The target is N-acetylmuramoyl-L-alanine amidase.

Target sequence: MPRDIDKIIIHCSATPEGRDVKTSEIKRWHTEERKWRDIGYHFVVELDGSIHKGRSVGTSGAHCVGENHNIGICYVGGVDKDMNPKDTRTPQQKESLIDLIQDIMEEYPDIKVYGHRDFADKPCPSYDAKEEYREISNPIVHL

Starting binder sequence: QPRRLTPAELDAMEELFGDAAGVVLPDISVSRVVAALYRNADYYDNPDASPRLRRWGRRAREQAERLERR

The two are predicted to dock like this:
Amino acid sequence: MPRDIDKIIIHCSATPEGRDVKTSEIKRWHTEERKWRDIGYHFVVELDGSIHKGRSVGTSGAHCVGENHNIGICYVGGVDKDMNPKDTRTPQQKESLIDLIQDIMEEYPDIKVYGHRDFADKPCPSYDAKEEYREISNPIVHL
Amino acid sequence: QPRRLTPAELDAMEELFGDAAGVVLPDISVSRVVAALYRNADYYDNPDASPRLRRWGRRAREQAERLERR
Repeated sequence: MPRDIDKIIIHCSATPEGRDVKTSEIKRWHTEERKWRDIGYHFVVELDGSIHKGRSVGTSGAHCVGENHNIGICYVGGVDKDMNPKDTRTPQQKESLIDLIQDIMEEYPDIKVYGHRDFADKPCPSYDAKEEYREISNPIVHL
Repeated sequence: QPRRLTPAELDAMEELFGDAAGVVLPDISVSRVVAALYRNADYYDNPDASPRLRRWGRRAREQAERLERR
């Protein structure tokens, strides 16, 4: 059965501002400690804005109850040094999130963007992703 | 040395904060986690917070209380 992908769901790692957590650390946590078969997110955006592939988009993730068939993107951060929810996105992460969403929209032109908070009682991803990306559109790419 | 979260407590903290929070939580003492949970509970205990965030704040307080009793 084909997966019915119609949403991007933005998450944060809920790790302290400035803590340079790498995708491999999250994957190790999910696979070795949580005993999942793979990292739960499809993409991770690290503090420097680099975009890392996680679980294949061809498979369901483990990132949002009821929505795991949809695409999960995690940015590193989302709390301050005292674990208070905060939009900690670096300028590079903000640019990369837009670029990644637009790249996905080339494959899924009608996809809509949400935050984890739109489906769960939690502050994740520490900003209103649904509102921020409400009018995002797929750019016309000239080759 | 300071008490650390058990695996079950880590699961509960990840339910509150997110599935990757376990990358840092094992390195944080329970007393520091409890302090953070109470600060969050107090912050969202207000009429201007959304119903979802007020509920999250109550869950944070409940988790802090559970951690203090262990």

Every structure and outcome here is a computed prediction, with no laboratory measurement behind it.

## Step 1

Do p.Asn40Phe and p.Leu53Gln improve predicted binding, or are they a liability?

Result: A liability. In helix 3, Phe40 trades a hydrogen bond to the target's Met83 backbone for packing against its Asn84 and Pro85. In helix 4, polar Gln53 loses leucine's contact with target Pro123. Either substitution could be responsible.

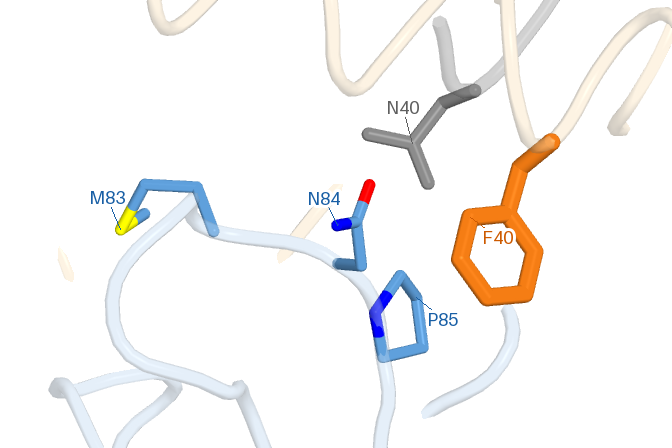
Position 40 in p.Asn40Phe, with the old side chain gray, the new one orange, and target Met83, Asn84 and Pro85 blue. These views use one predicted model apiece and draw its polar contacts as dashes; the discussion ignores those that don't recur across predictions.

## Step 2

Is p.Ala36Trp predicted to bind less well than the current lead, still the starting design?

Result: Yes, less well. Tryptophan in helix 3 presses against target Asp82 and Met83, which alanine only grazed, but binder Phe17 loses Met83. The bulky ring may displace a useful neighbour.

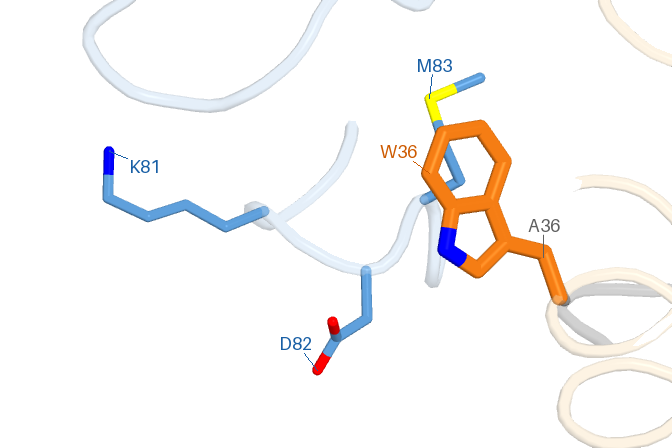
p.Ala36Trp beside target Lys81, Asp82 and Met83.

## Step 3

Does a variant with p.Glu14Arg, p.Pro26Asn, p.Asn40Lys and p.Arg55His at least match the current lead?

Result: No, its predicted binding falls far short. With no reliable placement, only the old contacts offer clues. Binder Glu14 and Arg55 formed salt bridges with target Arg34 and Asp121, so reversing one charge and largely removing the other may hurt.

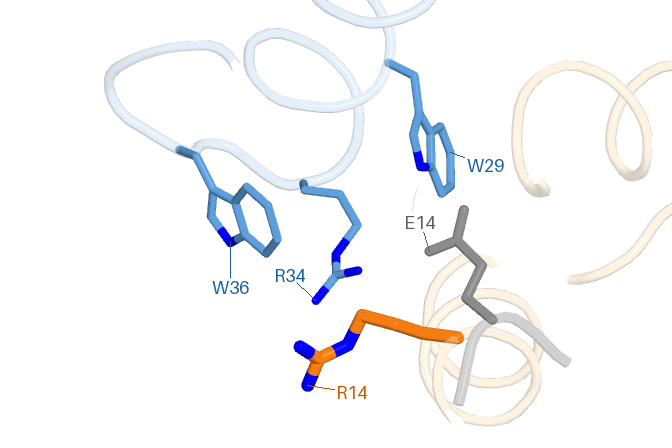
p.Glu14Arg with target Trp29, Arg34 and Trp36.

## Step 4

Where does p.Pro26Val belong: stronger predicted binder, weaker, or no change?

Result: Stronger, and it becomes the current lead. Valine lies against target Trp29 as proline did, while binder Leu25 and Ala36 gain contact with target Met83. Replacing rigid proline may let helix 2 settle better.

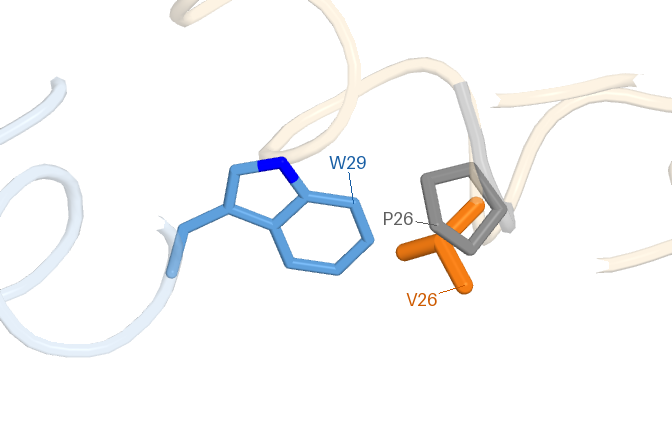
p.Pro26Val beside target Trp29.

## Step 5

Do p.Phe17Tyr and p.Val26Leu make a better binder?

Result: No, a worse one is predicted. Tyr17 in helix 1 adds contacts with target Ala14 and Val79 and a hydrogen bond to the Met83 backbone. Leu26 keeps target Trp29. However, binder Leu25 and Ala36 lose target Met83, and binder Arg39 stops packing on Asp82, perhaps outweighing those gains.

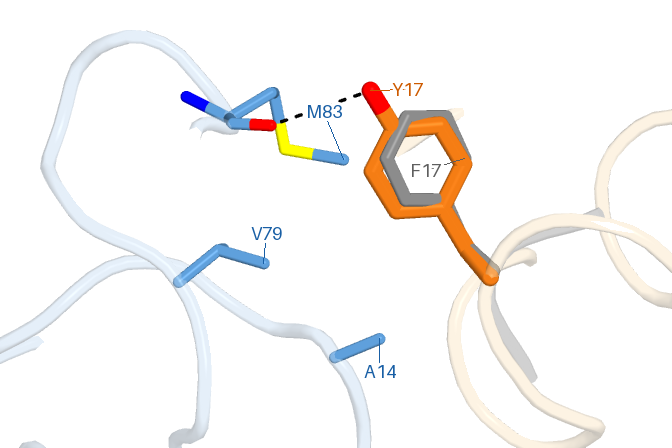
p.Phe17Tyr among target Ala14, Val79 and Met83.

## Step 6

Do p.Asp11Glu, p.Gly22Tyr, p.Leu25Phe and p.Trp56Met help or harm predicted binding?

Result: They harm it greatly, leaving no credible complex. Binder Trp56 had covered target Asp121 through Pro123, a broad surface for slender methionine. Larger rings at binder positions 22 and 25 might also crowd target Trp29 and Met83.

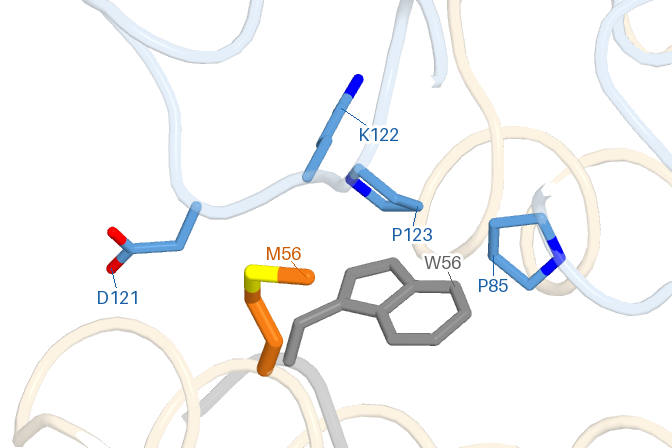
p.Trp56Met with target Pro85, Asp121, Lys122 and Pro123.

## Step 7

With p.Phe17Tyr and p.Tyr44Ile, is predicted binding weaker than the current lead's?

Result: No, stronger, and both substitutions carry forward. Tyr17 again reaches target Ala14 and Val79 and hydrogen-bonds to the Met83 backbone. Ile44 makes no lasting contact, but binder Tyr43 now meets target Pro85. Tyr17's contacts match step 5, so the accompanying substitution seems to matter.

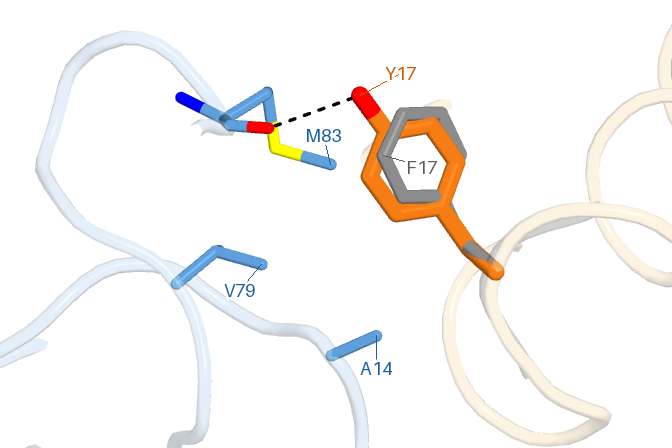
p.Phe17Tyr next to target Ala14, Val79 and Met83.

## Step 8

Can p.Val23Ser with p.Leu53Glu clear the bar set by the current lead?

Result: No, it is predicted to miss widely, and its placement is uncertain. Binder Val23 nestled among target Val21, Glu25, Ile26 and Trp29, while binder Leu53 covered Pro123. Polar replacements probably suit these largely hydrophobic surfaces poorly.

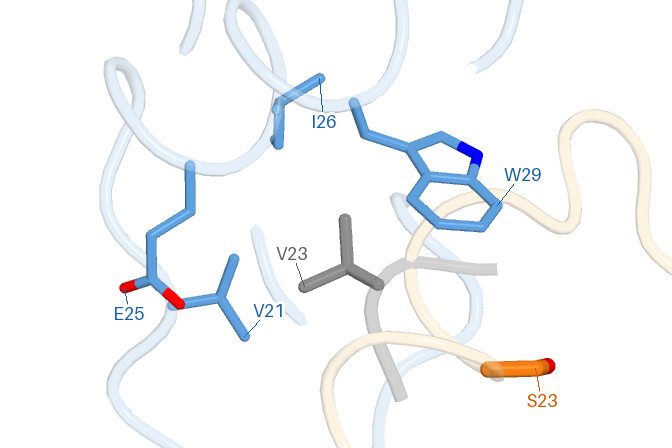
p.Val23Ser, overlaid on the earlier design's pose, with target Val21, Glu25, Ile26 and Trp29.

## Step 9

Is the predicted binding of p.Ala20Leu with p.Val24Leu stronger, weaker or unchanged?

Result: Much weaker, with no dependable binding arrangement. In helix 2, Ala20 fitted against target Ser13 and Ile26, and Val24 against Thr15, Pro16 and Arg19. Leucine preserves the hydrophobic character but may need too much room.

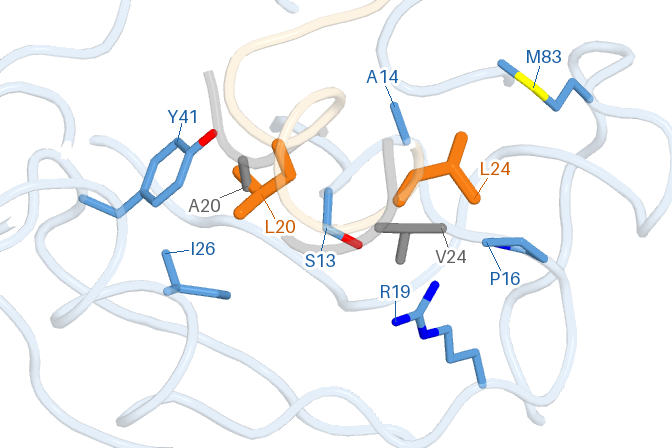
p.Ala20Leu and p.Val24Leu near target Ser13, Pro16, Arg19 and Ile26.

## Step 10

Do p.Val24Asp and p.Asn40Leu improve this binder?

Result: No, it is predicted to be far worse. Asp24 retains valine's neighbours and adds a salt bridge to target Arg19. Leu40 touches target Pro85 but cannot make asparagine's hydrogen bond, and binder Asp19 loses its bridge to target Arg34. A new charge pair guarantees no overall gain.

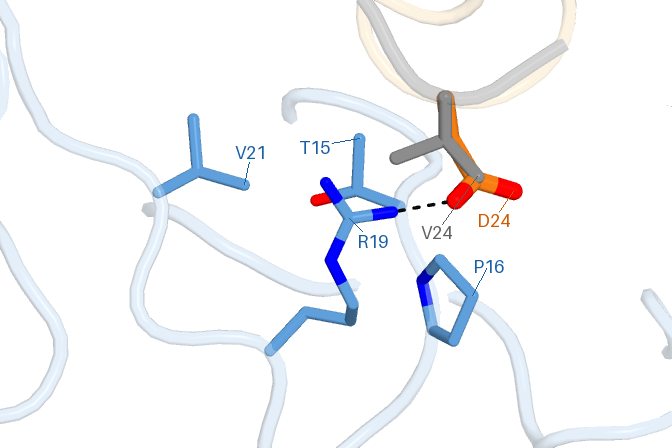
p.Val24Asp among target Thr15, Pro16, Arg19 and Val21.

## Step 11

Is p.Trp56Tyr an asset or a liability?

Result: Neither; predicted binding is about the same, and the current lead stays. Tyrosine gives up target Pro85 and Asp121 but keeps Lys122 and Pro123, suggesting that a smaller aromatic ring covers what matters.

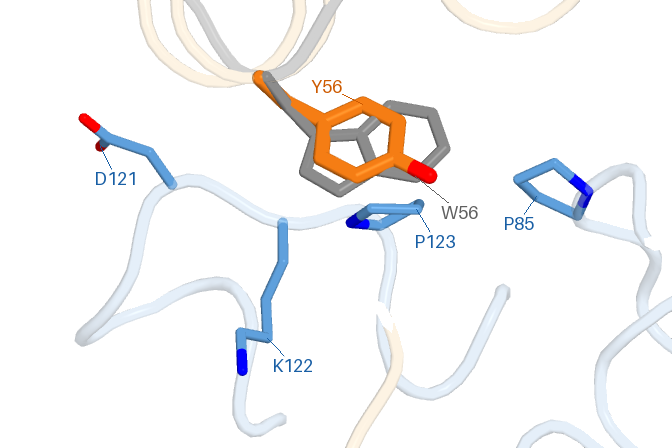
p.Trp56Tyr with target Pro85, Asp121, Lys122 and Pro123.

## Step 12

Do p.Val26Lys, p.Ile44Tyr, p.Arg55Ile and p.Trp56Tyr weaken predicted binding?

Result: No, they strengthen it, and all four enter the current lead. Lys26 still lies against target Trp29, the restored Tyr44 meets target Pro85 and Pro123, and Tyr56 holds Lys122 and Pro123. Ile55 touches target Asp121 without a salt bridge, which binder Arg59 now supplies. Binder Ile28 also gains target Met83. Tyr56 alone was neutral, so the gain probably involves the others.

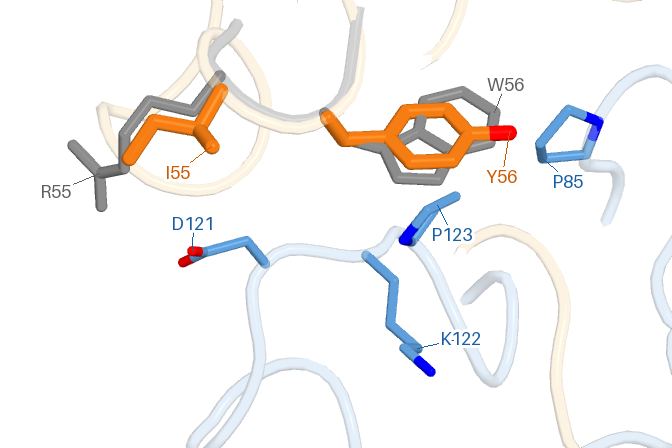
p.Trp56Tyr and p.Arg55Ile beside target Pro85, Asp121, Lys122 and Pro123.

## Step 13

Does combining p.Leu16Tyr, p.Tyr17Phe, p.Ala20Val and p.Arg59Gly keep pace with the current lead?

Result: No, the prediction puts it far behind. Tyr16, like leucine, only brushes target Lys122. Phe17 loses the hydrogen bond to target Met83, and Gly59 the bridge to Asp121. Val20 reaches target His30 and Tyr41, but binder Val23 loses target Val21 and Ile26, which hints at crowding.

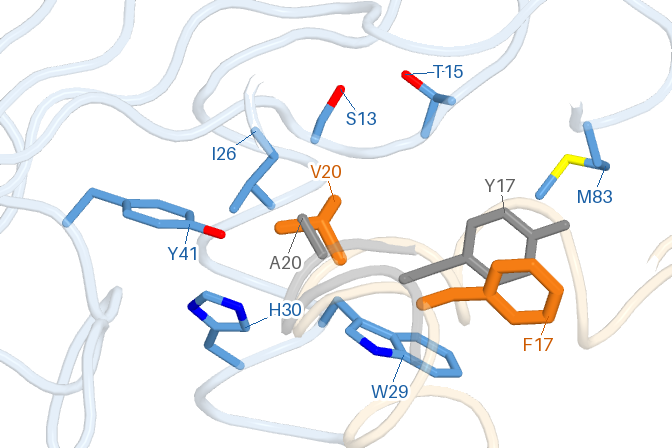
p.Ala20Val and p.Tyr17Phe near target Ser13, Ile26, His30, Tyr41 and Met83.

## Step 14

Should we expect p.Leu10Lys to bind more strongly, more weakly or the same?

Result: Far more weakly, by prediction. Lysine in helix 1 still touches target Trp29, but binder Leu25 loses target Met83, and binder Lys26 approaches the like-charged target Arg19. Losing leucine's hydrophobic bulk may shift the helices, though these contacts hardly explain so large a drop.

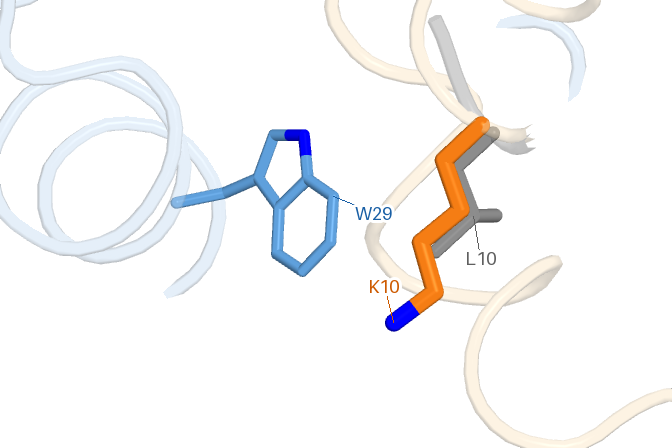
p.Leu10Lys beside target Trp29.

## Step 15

Is the binder better with p.Ala20Gln and p.Asn40Phe?

Result: No, it is computed to be far worse. Gln20 adds hydrogen bonds to target Cys12, Ser13, His30 and Tyr41. Yet binder Ala21 loses its backbone bond to Ser13, and binder Val23 loses target Ile26, again suggesting crowding. Phe40 exchanges its hydrogen bond to target Met83 for contact with Pro85.

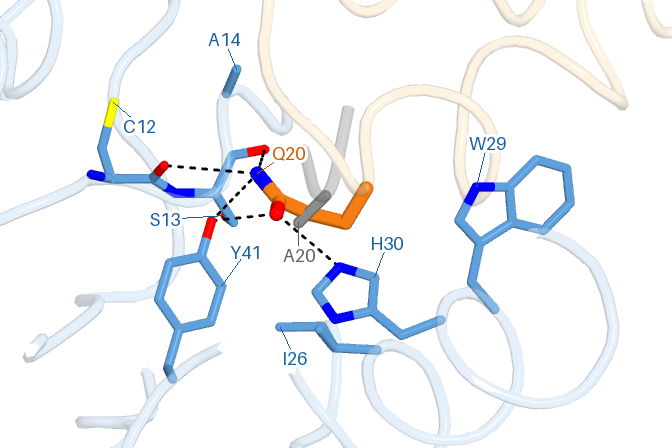
p.Ala20Gln among target Cys12, Ser13, Ile26, His30 and Tyr41.

## Step 16

Do p.Gly22Asn, p.Lys26Glu, p.Tyr44Gln and p.Arg52Tyr benefit predicted binding or cost it?

Result: They cost it heavily. Asn22 gains packing on target Trp29, and Glu26 pairs with target Arg28 but nears the like-charged Glu33. Gln44 loses target Pro85 and Pro123, while uncharged Tyr52 forfeits the salt bridge to target Asp121. The blame cannot be apportioned.

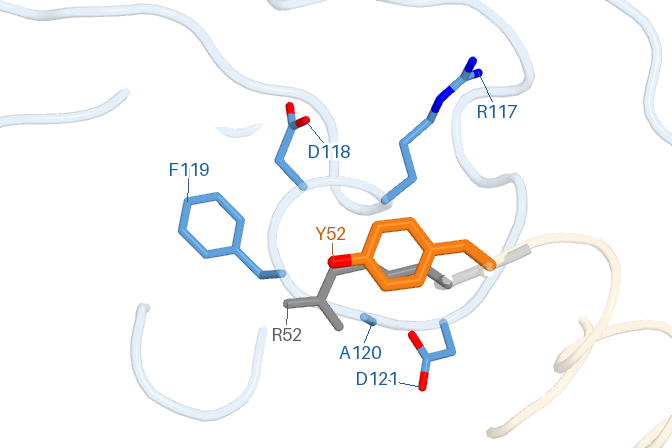
p.Arg52Tyr alongside target Arg117 through Asp121.

## Step 17

Do p.Leu16Asp and p.Arg39Asn leave predicted binding below the current lead's?

Result: Yes, they do. Asp16 remains only marginally in contact with target Lys122. Asn39, perhaps too short, loses arginine's hydrogen bonds to target Asp82 and Asn84. Binder Arg59 also trades its salt bridge with target Asp121 for a backbone hydrogen bond.

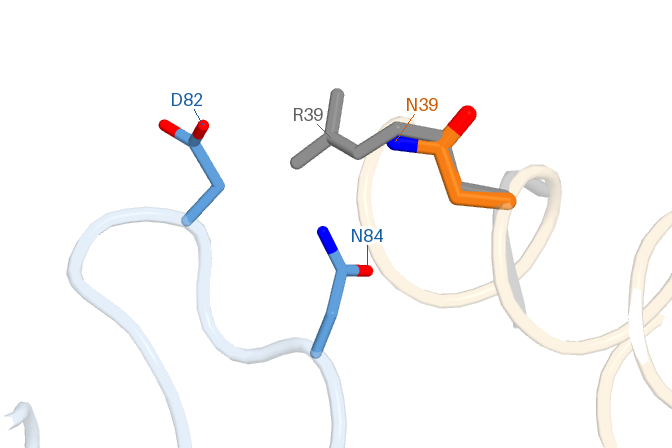
p.Arg39Asn beside target Asp82 and Asn84.

## The final design

The best design comes from step 12 and is predicted to bind far better than the start, with a confidently modelled interface. Its net substitutions are p.Phe17Tyr, p.Pro26Lys, p.Arg55Ile and p.Trp56Tyr.

Final binder sequence: QPRRLTPAELDAMEELYGDAAGVVLKDISVSRVVAALYRNADYYDNPDASPRLRIYGRRAREQAERLERR

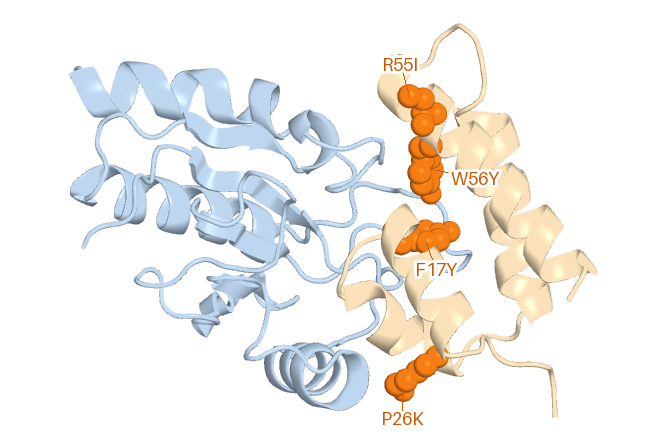
The final complex, with the target pale blue, the binder pale orange, and side chains that differ from the start as orange spheres.

## What does this target want?

Around target Ile26 and Trp29, the predictions favor a close hydrophobic fit: binder Leu10, a small Ala20, and compact Val23 and Val24. Binder position 26 accepts valine or lysine in the improved designs. Nearby, acidic binder residues 11, 14 and 19 pair with target Arg34.

At the target's Met83 loop, they favor packing from binder Tyr17, Leu25 and Ile28, with hydrogen bonds from Tyr17, Arg39 and Asn40. At target Asp121 through Pro123, they favor binder arginines at 52 and 59, leucine at 53, and an aromatic ring at 56.

They argue against lysine at binder position 10 and tryptophan at 36. Enlarging Ala20, replacing Asn40 and making positions 23 or 53 polar also look unfavorable, though these were tried only in combination. Extra contacts at one position often come with losses elsewhere, so the whole interface has to be weighed.